# Substitutions at the interface of a helical minibinder and a bAvd-like protein

A tryptophan, the only one in the binding site, lies toward one end of a largely hydrophobic helical surface on the target, a bAvd-like domain-containing protein from Bacteria candidate phyla. An 81-residue minibinder lays its first helix along this surface, with its second helix alongside. All structures here are computed, and each statement about binding is a prediction drawn from a modeled interface.

Target sequence: MNIVPHIPKGARYTIGARIENKLLDLLELGYIAYFSKKENKIEKVSECIFLLDTIKFIIPVAWDAKFVSHKQFEEISLKLEEIGRMLGGWKNKLENPEKKNRDFS

Starting binder, the first lead: SPEELEAEIEIDEAADAARISIFELFGLYLKMMGEKVERLAKTDGEEAARQLAKVRRTARLLERMMAAQEEMMARNAARRQ

Structure prediction before any mutation:
Amino acid sequence: MNIVPHIPKGARYTIGARIENKLLDLLELGYIAYFSKKENKIEKVSECIFLLDTIKFIIPVAWDAKFVSHKQFEEISLKLEEIGRMLGGWKNKLENPEKKNRDFS
Amino acid sequence: SPEELEAEIEIDEAADAARISIFELFGLYLKMMGEKVERLAKTDGEEAARQLAKVRRTARLLERMMAAQEEMMARNAARRQ
């Protein structure tokens, strides 16, 4: 029976590292998107959105593994949704002004 | 043109709001890690100290990153006036 560890020790220690690394990547990518040339910004913002969705996937796993409390899970989840709306708004503003080839009418 | 400048300002404001919010998320994460370290210290001791040092080092890095980005954003905004 029990020939396999219930939860690998490395998985518990790496949940925090995975979250922290993804957050650092998100900060860096947001910075890159801000200073990217106009033709590249939409792509970089889309990459930020994809990365954010990856974090949204990891957070419930961290909660199930008791890495974060229920209250902490709720706080992080609300902030992730807020950031998603902001990144979506940023992307929309980039797409709408650049896609119009004539004066506003 | 004035219309293009206004659109660029609105885009930059949206970008800045998103950037600030991402820093706030990281800050929230670090706060939670600090709380976890405090509980770990009750069962002991050397691991809690190592994790606390890491949390503090990451927090200082984050503060430096935010200050550097805010300086760049302020310079960028000043050039548009």
């Amino acid at each position: 029976m029990n020939i396999v560890p219930h939860i690998p020790k490395g998985a518990r220690y790496t949940i925090g590292a995975r979250i922290e690394n993804k957050l650092l990547d998100l900060l860096e990518l947001g910075y890159i998107a801000y200073f990217s040339k106009k033709e590249n910004k939409i792509e970089k913002v889309s990459e930020c959105i994809f990365l954010l969705d990856t974090i949204k996937f990891i957070i419930p796993v961290a909660w199930d593994a008791k890495f974060v409390s229920h209250k902490q899970f709720e706080e992080i989840s609300l902030k992730l949704e807020e950031i998603g709306r902001m990144l979506g708004g940023w992307k929309n503003k980039l797409e709408n002004p650049e896609k119009k080839n004539r004066d506003f009418s | 043109s004035p219309e293009e400048l206004e659109a660029e300002i609105e885009i930059d404001e949206a970008a800045d709001a998103a950037r600030i919010s991402i820093f706030e998320l990281f800050g929230l994460y670090l706060k939670m890690m600090g709380e976890k370290v405090e509980r770990l210290a009750k069962t002991d001791g050397e691991e809690a100290a190592r994790q606390l040092a890491k949390v503090r080092r990451t927090a200082r890095l984050l503060e430096r990153m935010m200050a550097a980005q805010e300086e760049m954003m302020a310079r960028n905004a000043a050039r548009r006036q």

## The aromatic rim and central face

The first mutant carries V37I/Q69H. Binder Val37 has no stable target contact, while Gln69 rests against target Tyr31. As long as this pair is included, the binder is predicted to underperform the current lead. Neither new residue holds a contact. Losing the Tyr31 packing may be responsible, although the substitutions are not tested separately.

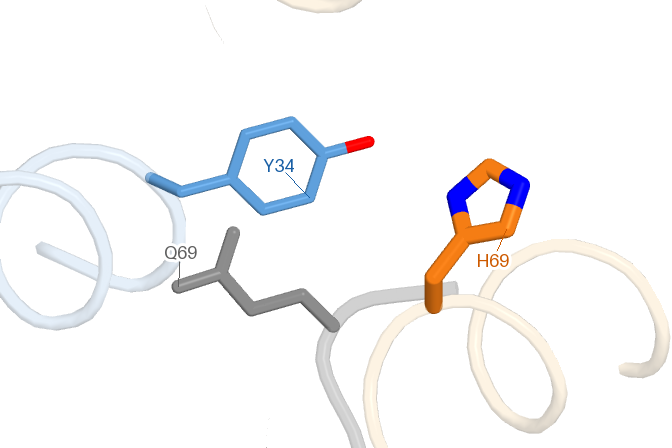
Q69H near target Tyr34, with the old binder laid onto the new pose, the old side chain gray, the new one orange and the target residue blue. Each close-up shows one of several predicted models, with close polar atoms joined by dashes; the description keeps to bonds found in a majority of the models.

N76G removes a binder amide that hydrogen-bonds to target Tyr34. The variant is predicted to engage the target about as strongly as the current lead does. Gly76 makes no lasting contact, suggesting that this peripheral bond contributes little.

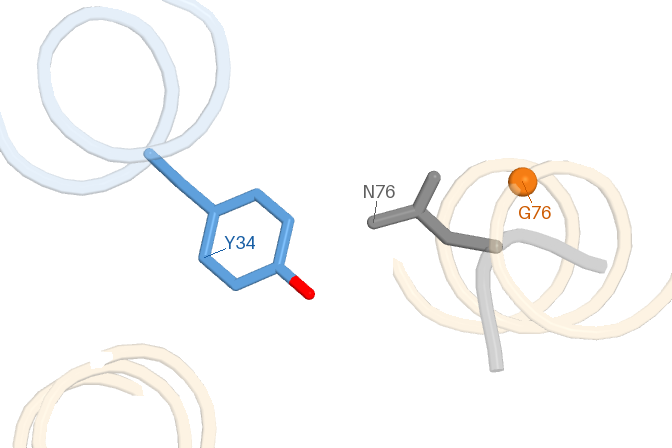
N76G beside target Tyr34.

S21L/N76I replaces the same asparagine along with binder Ser21, which touches target Met86. When this pair is tried, modeled binding drops. Leu21 meets target Glu82 and Met86, and Ile76 meets target Phe35. Since Asn76 appears dispensable, the cost may come from added hydrophobic bulk at either position, perhaps from leucine beside a carboxylate.

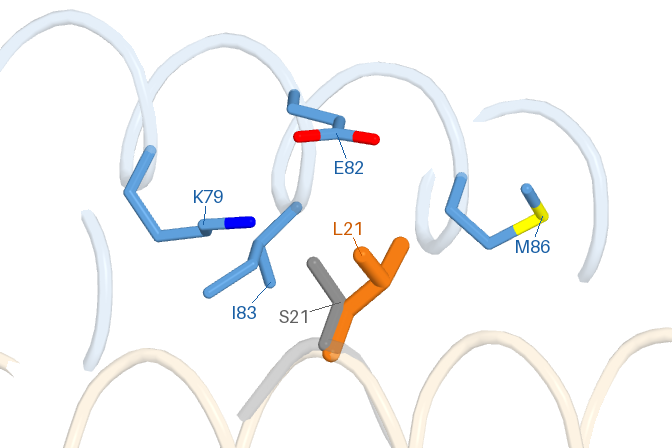
S21L with target Lys79, Glu82, Ile83 and Met86.

Y29G strips away a binder ring that lies against target Ile19, Glu20 and Leu23 and hydrogen-bonds to the Gly16 backbone. In this binder, the substitution greatly reduces predicted binding. Gly29 only grazes target Leu23, and the pose shifts. Glycine probably leaves a packing gap and may also loosen the helix.

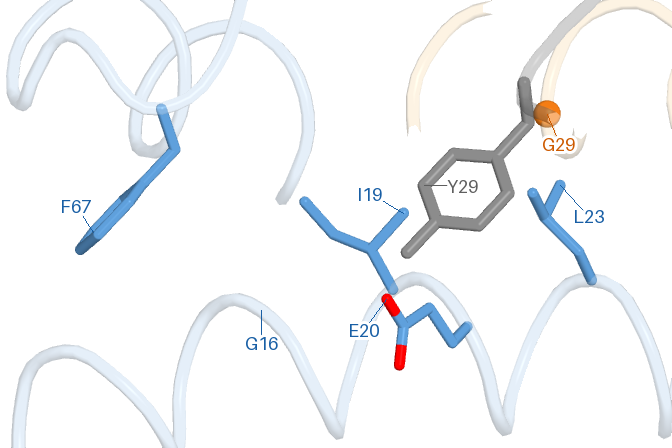
Y29G with target Gly16, Ile19, Glu20, Leu23 and Phe67.

A17L/L25P alters binder Ala17, which touches target Met86, and binder Leu25, which nestles among target Leu23, Lys79, Leu80 and Ile83. With both, the binder is expected to bind far less avidly. No reliable pose emerges. Proline is the likelier cause, since it lacks the backbone amide hydrogen that a helix needs, but its effect is not isolated.

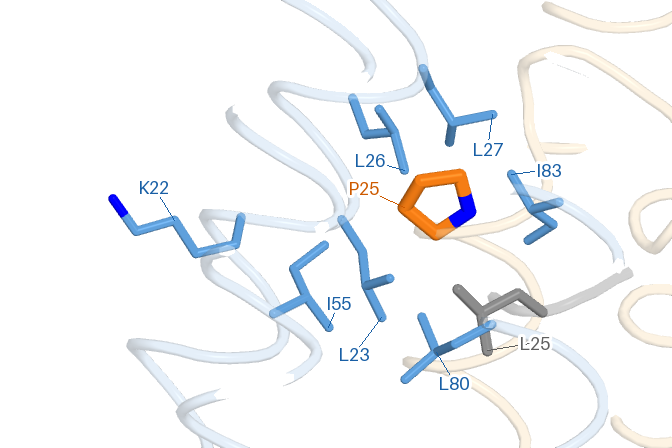
L25P, laid onto the earlier design's pose, near target Leu23, Leu26, Leu27, Leu80 and Ile83.

I22L/M32F changes binder Ile22, which contacts target Leu26, Leu27 and Ile83, and binder Met32, which contacts target Gln72 and Ile76. With these included, the binder is predicted to track the current lead closely. Leu22 loses target Leu27, whereas Phe32 adds target Glu75. Both positions stay hydrophobic, which may explain the tolerance. The starting design remains the lead.

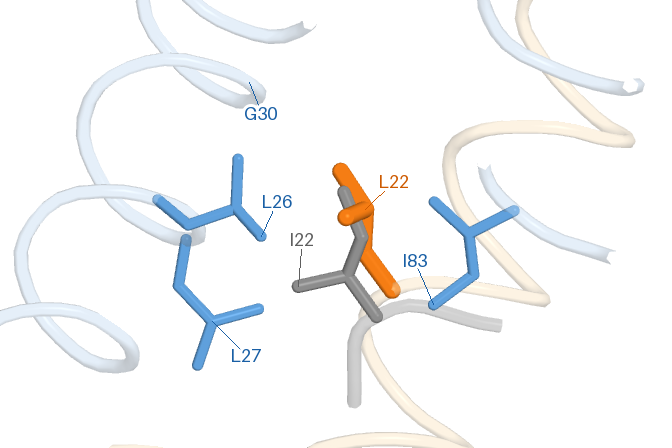
I22L with target Leu26, Leu27, Gly30 and Ile83.

## The first helix and its flanks

Y29L/M72Q replaces the binder tyrosine lying over target Ile19, Glu20 and Leu23, together with binder Met72, which touches target Phe35. This variant is predicted to engage the target more strongly than the current lead, and takes its place. Leu29 keeps only target Leu23, while binder Gln72 reaches target Tyr34 and Phe35. Elsewhere, binder Asp16 gains a hydrogen bond to target Tyr34, and binder Ala18 meets target Trp90. Better seating at the aromatic end may outweigh the lost ring, though neither substitution can be credited alone.

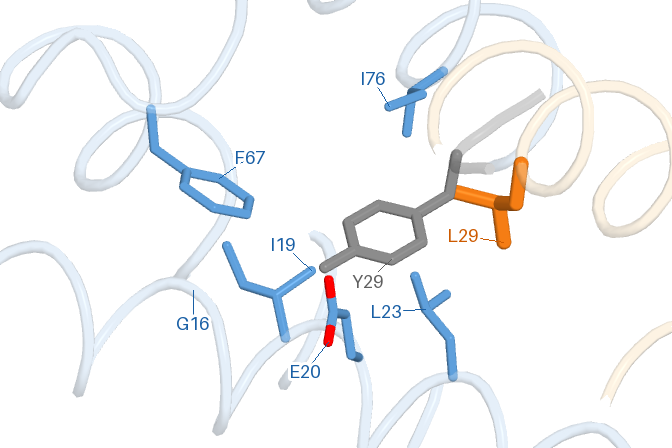
Y29L with target Gly16, Ile19, Glu20, Leu23, Phe67 and Ile76.

A15V/L28N alters binder Ala15, set against target Tyr34 and Trp90, and binder Leu28, which touches target Glu75. When the pair is tried, computed binding falls steeply. The binder can no longer be placed with confidence. Branched valine may crowd the two rings, while asparagine offers less nonpolar surface than leucine and suits a helix less well.

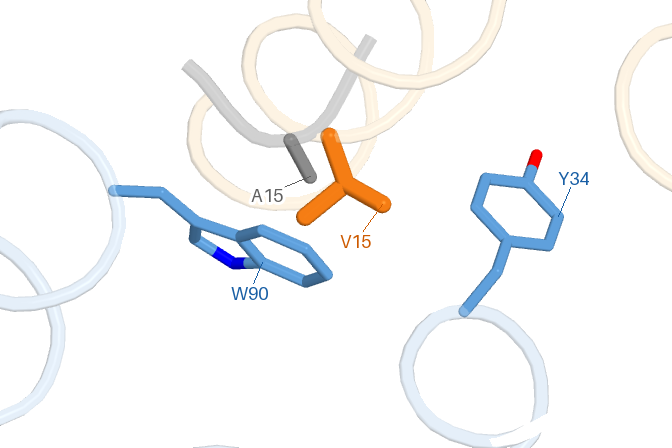
A15V with target Tyr34 and Trp90.

A15M/E35Q changes the same alanine and binder Glu35, which only brushes target Gln72. In this binder, the pair sharply reduces predicted binding, again leaving no dependable pose. Both mutants that enlarge position 15 fare alike, which suggests little room beside the rings, although each carries a second substitution.

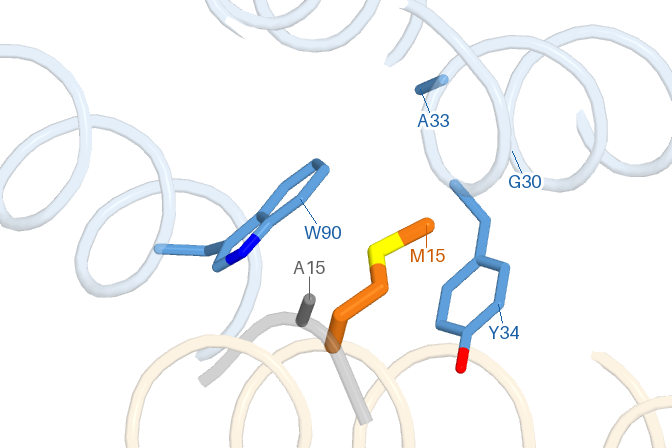
A15M with target Gly30, Ala33, Tyr34 and Trp90.

I22Y puts an aromatic ring where binder Ile22 meets target Leu27 and Ile83. With it, the binder is expected to bind much less avidly. Tyr22 keeps both partners, adds target Gly30 and hydrogen-bonds to the target Leu26 backbone. However, binder Asp16 loses target Tyr34, and binder Ala18 loses target Leu87 and Trp90. The ring may act as a wedge, gaining local contacts at the expense of those farther along the helix.

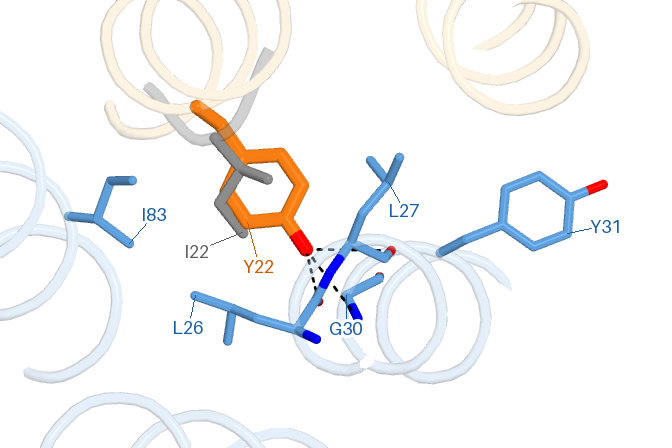
I22Y with target Leu26, Leu27, Gly30, Tyr31 and Ile83.

## The surface around target Glu20

T58Q lengthens binder Thr58, a second-helix residue that now only skims target Leu24. As long as it is included, the binder is predicted to outbind the current lead, and it is carried forward. Gln58 also just skims Leu24, so its own contacts do not explain the gain. A subtle resettling might: binder Ile22 regains target Leu26, binder Met33 reaches target Glu20, and binder Gln69 hydrogen-bonds to target Tyr34.

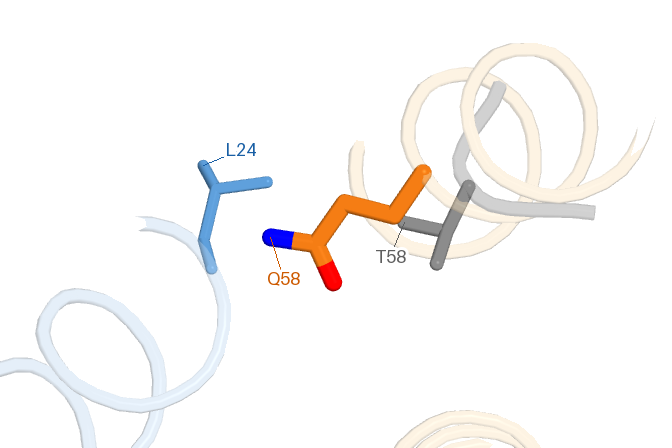
T58Q beside target Leu24.

L28M/L29Y changes two adjacent binder leucines, the first touching target Glu75 and Ile76, the second target Glu20 and Leu23. The variant engages the target more strongly in the model and becomes the current lead. Met28 extends its packing to target Lys79. The restored Tyr29 adds target Ile19 and hydrogen-bonds to target Glu20, which now also accepts a bond from binder Gln58. Fuller packing and paired donors to one carboxylate plausibly help, but each substitution's share is unknown.

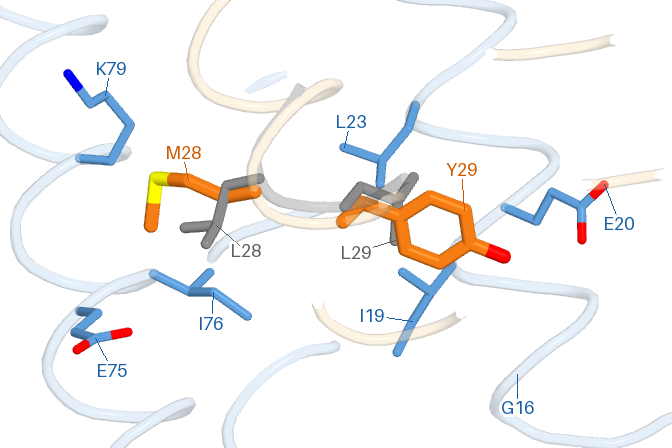
L28M/L29Y with target Gly16, Ile19, Glu20, Leu23, Glu75, Ile76 and Lys79.

## The polar edges and leucine patch

D16Y replaces the binder aspartate that hydrogen-bonds to target Tyr34. When it is tried, modeled binding holds steady, and the lead is unchanged. Tyr16 finds no stable partner, and the hydrogen bonds from binder Tyr29 and Gln69 also lapse. These polar links may be worth little, perhaps because water can replace them.

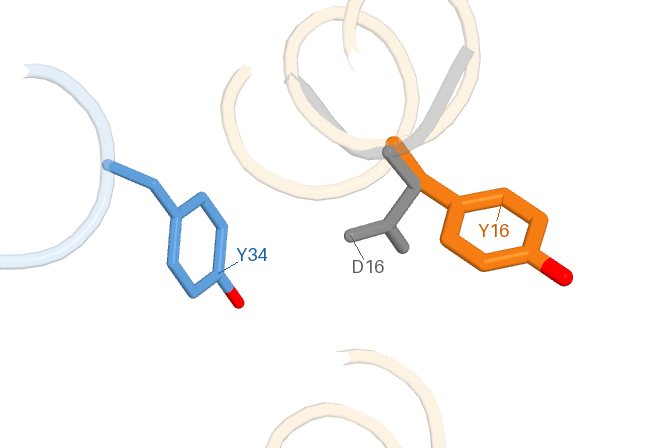
D16Y beside target Tyr34.

F26N/M73F alters binder Phe26, which covers target Leu23, Leu24 and Leu27, and binder Met73, which scarcely reaches target Tyr34. In this binder, the pair greatly reduces predicted binding. Asn26 still touches target Leu23 and Leu27 and hydrogen-bonds to the backbone of Leu23 and Leu24, while Phe73 leans on target Tyr34. A small amide is probably a poor replacement for a ring over three leucines, though Phe73 may contribute to the loss.

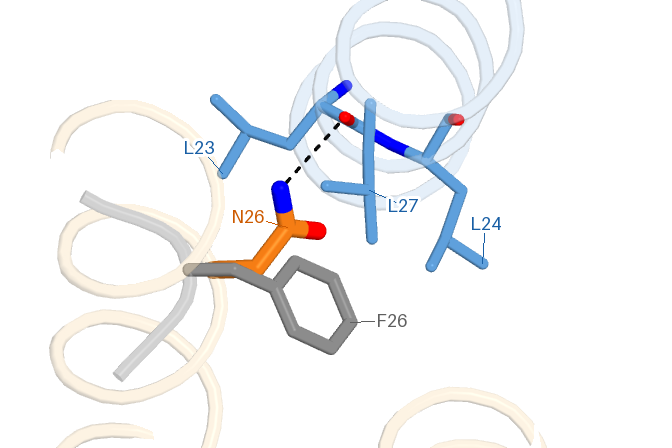
F26N with target Leu23, Leu24 and Leu27.

E6Q/K54R involves two salt bridges, from binder Glu6 to target Lys100 and from binder Lys54 to target Glu20. With this pair, the binder is expected to bind much as before, and the lead stays. Arg54 preserves its bridge, whereas Gln6 has no persistent contact. The bridge to Lys100, on a target loop, appears expendable.

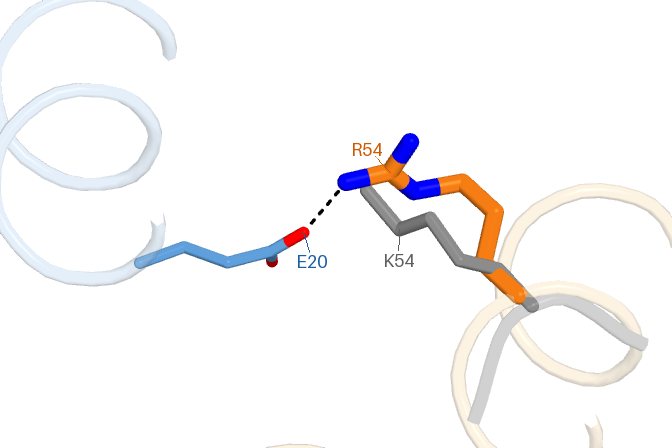
K54R beside target Glu20.

M28H/N76V replaces binder Met28, which lies along target Glu75, Ile76 and Lys79, and binder Asn76, which hydrogen-bonds to target Tyr34. As long as both are included, the binder is predicted to fall far short of the current lead. His28 keeps the same neighbors, Val76 holds none, and binder Asp16 and Arg19 lose contacts at the aromatic rim. Given the earlier tolerance of Gly76, the lost Asn76 bond is an unlikely cause. Rigid, polar histidine may fit poorly, or valine may strain the second helix.

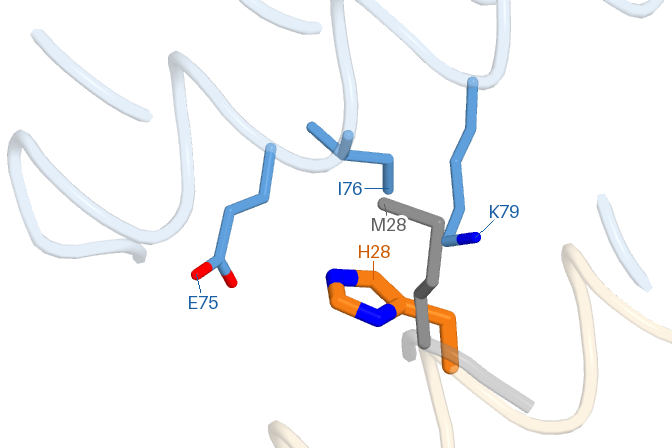
M28H with target Glu75, Ile76 and Lys79.

## The whole interface

The best design overall differs from the start by L28M/T58Q/M72Q. Its interface is modeled with confidence, and its predicted binding is far stronger than that of the starting design.

Final binder: SPEELEAEIEIDEAADAARISIFELFGMYLKMMGEKVERLAKTDGEEAARQLAKVRRQARLLERMMAAQEEQMARNAARRQ

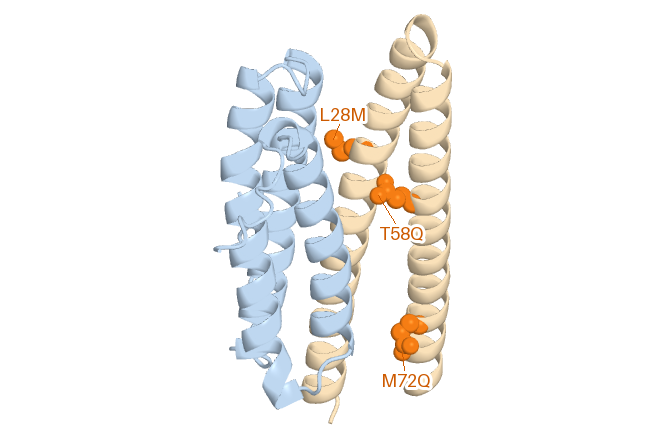
The final complex, with the target pale blue, the binder pale orange and side chains that differ from the start as orange spheres.

The predictions favor an unbroken first helix with a hydrophobic center: a medium aliphatic residue at binder position 22, Leu25 and Phe26, together covering target Leu23, Leu24, Leu27 and Ile83. Beside them, they favor a flexible nonpolar residue such as methionine at binder position 28 and a substantial side chain, tyrosine or leucine, at 29. Facing target Tyr34 and Trp90, binder position 15 appears best kept as small as alanine. On the second helix, glutamine is favored at 58 and, on evidence from paired substitutions only, at 69 and 72.

The polar contacts of binder positions 6, 16 and 76 seem individually optional. The predictions disfavor tyrosine at 22 and glycine at 29 and, less directly, added bulk at 15, proline at 25 and polar residues at 26 or 28. On this surface, a new hydrogen bond is not expected to make up for disturbed hydrophobic packing.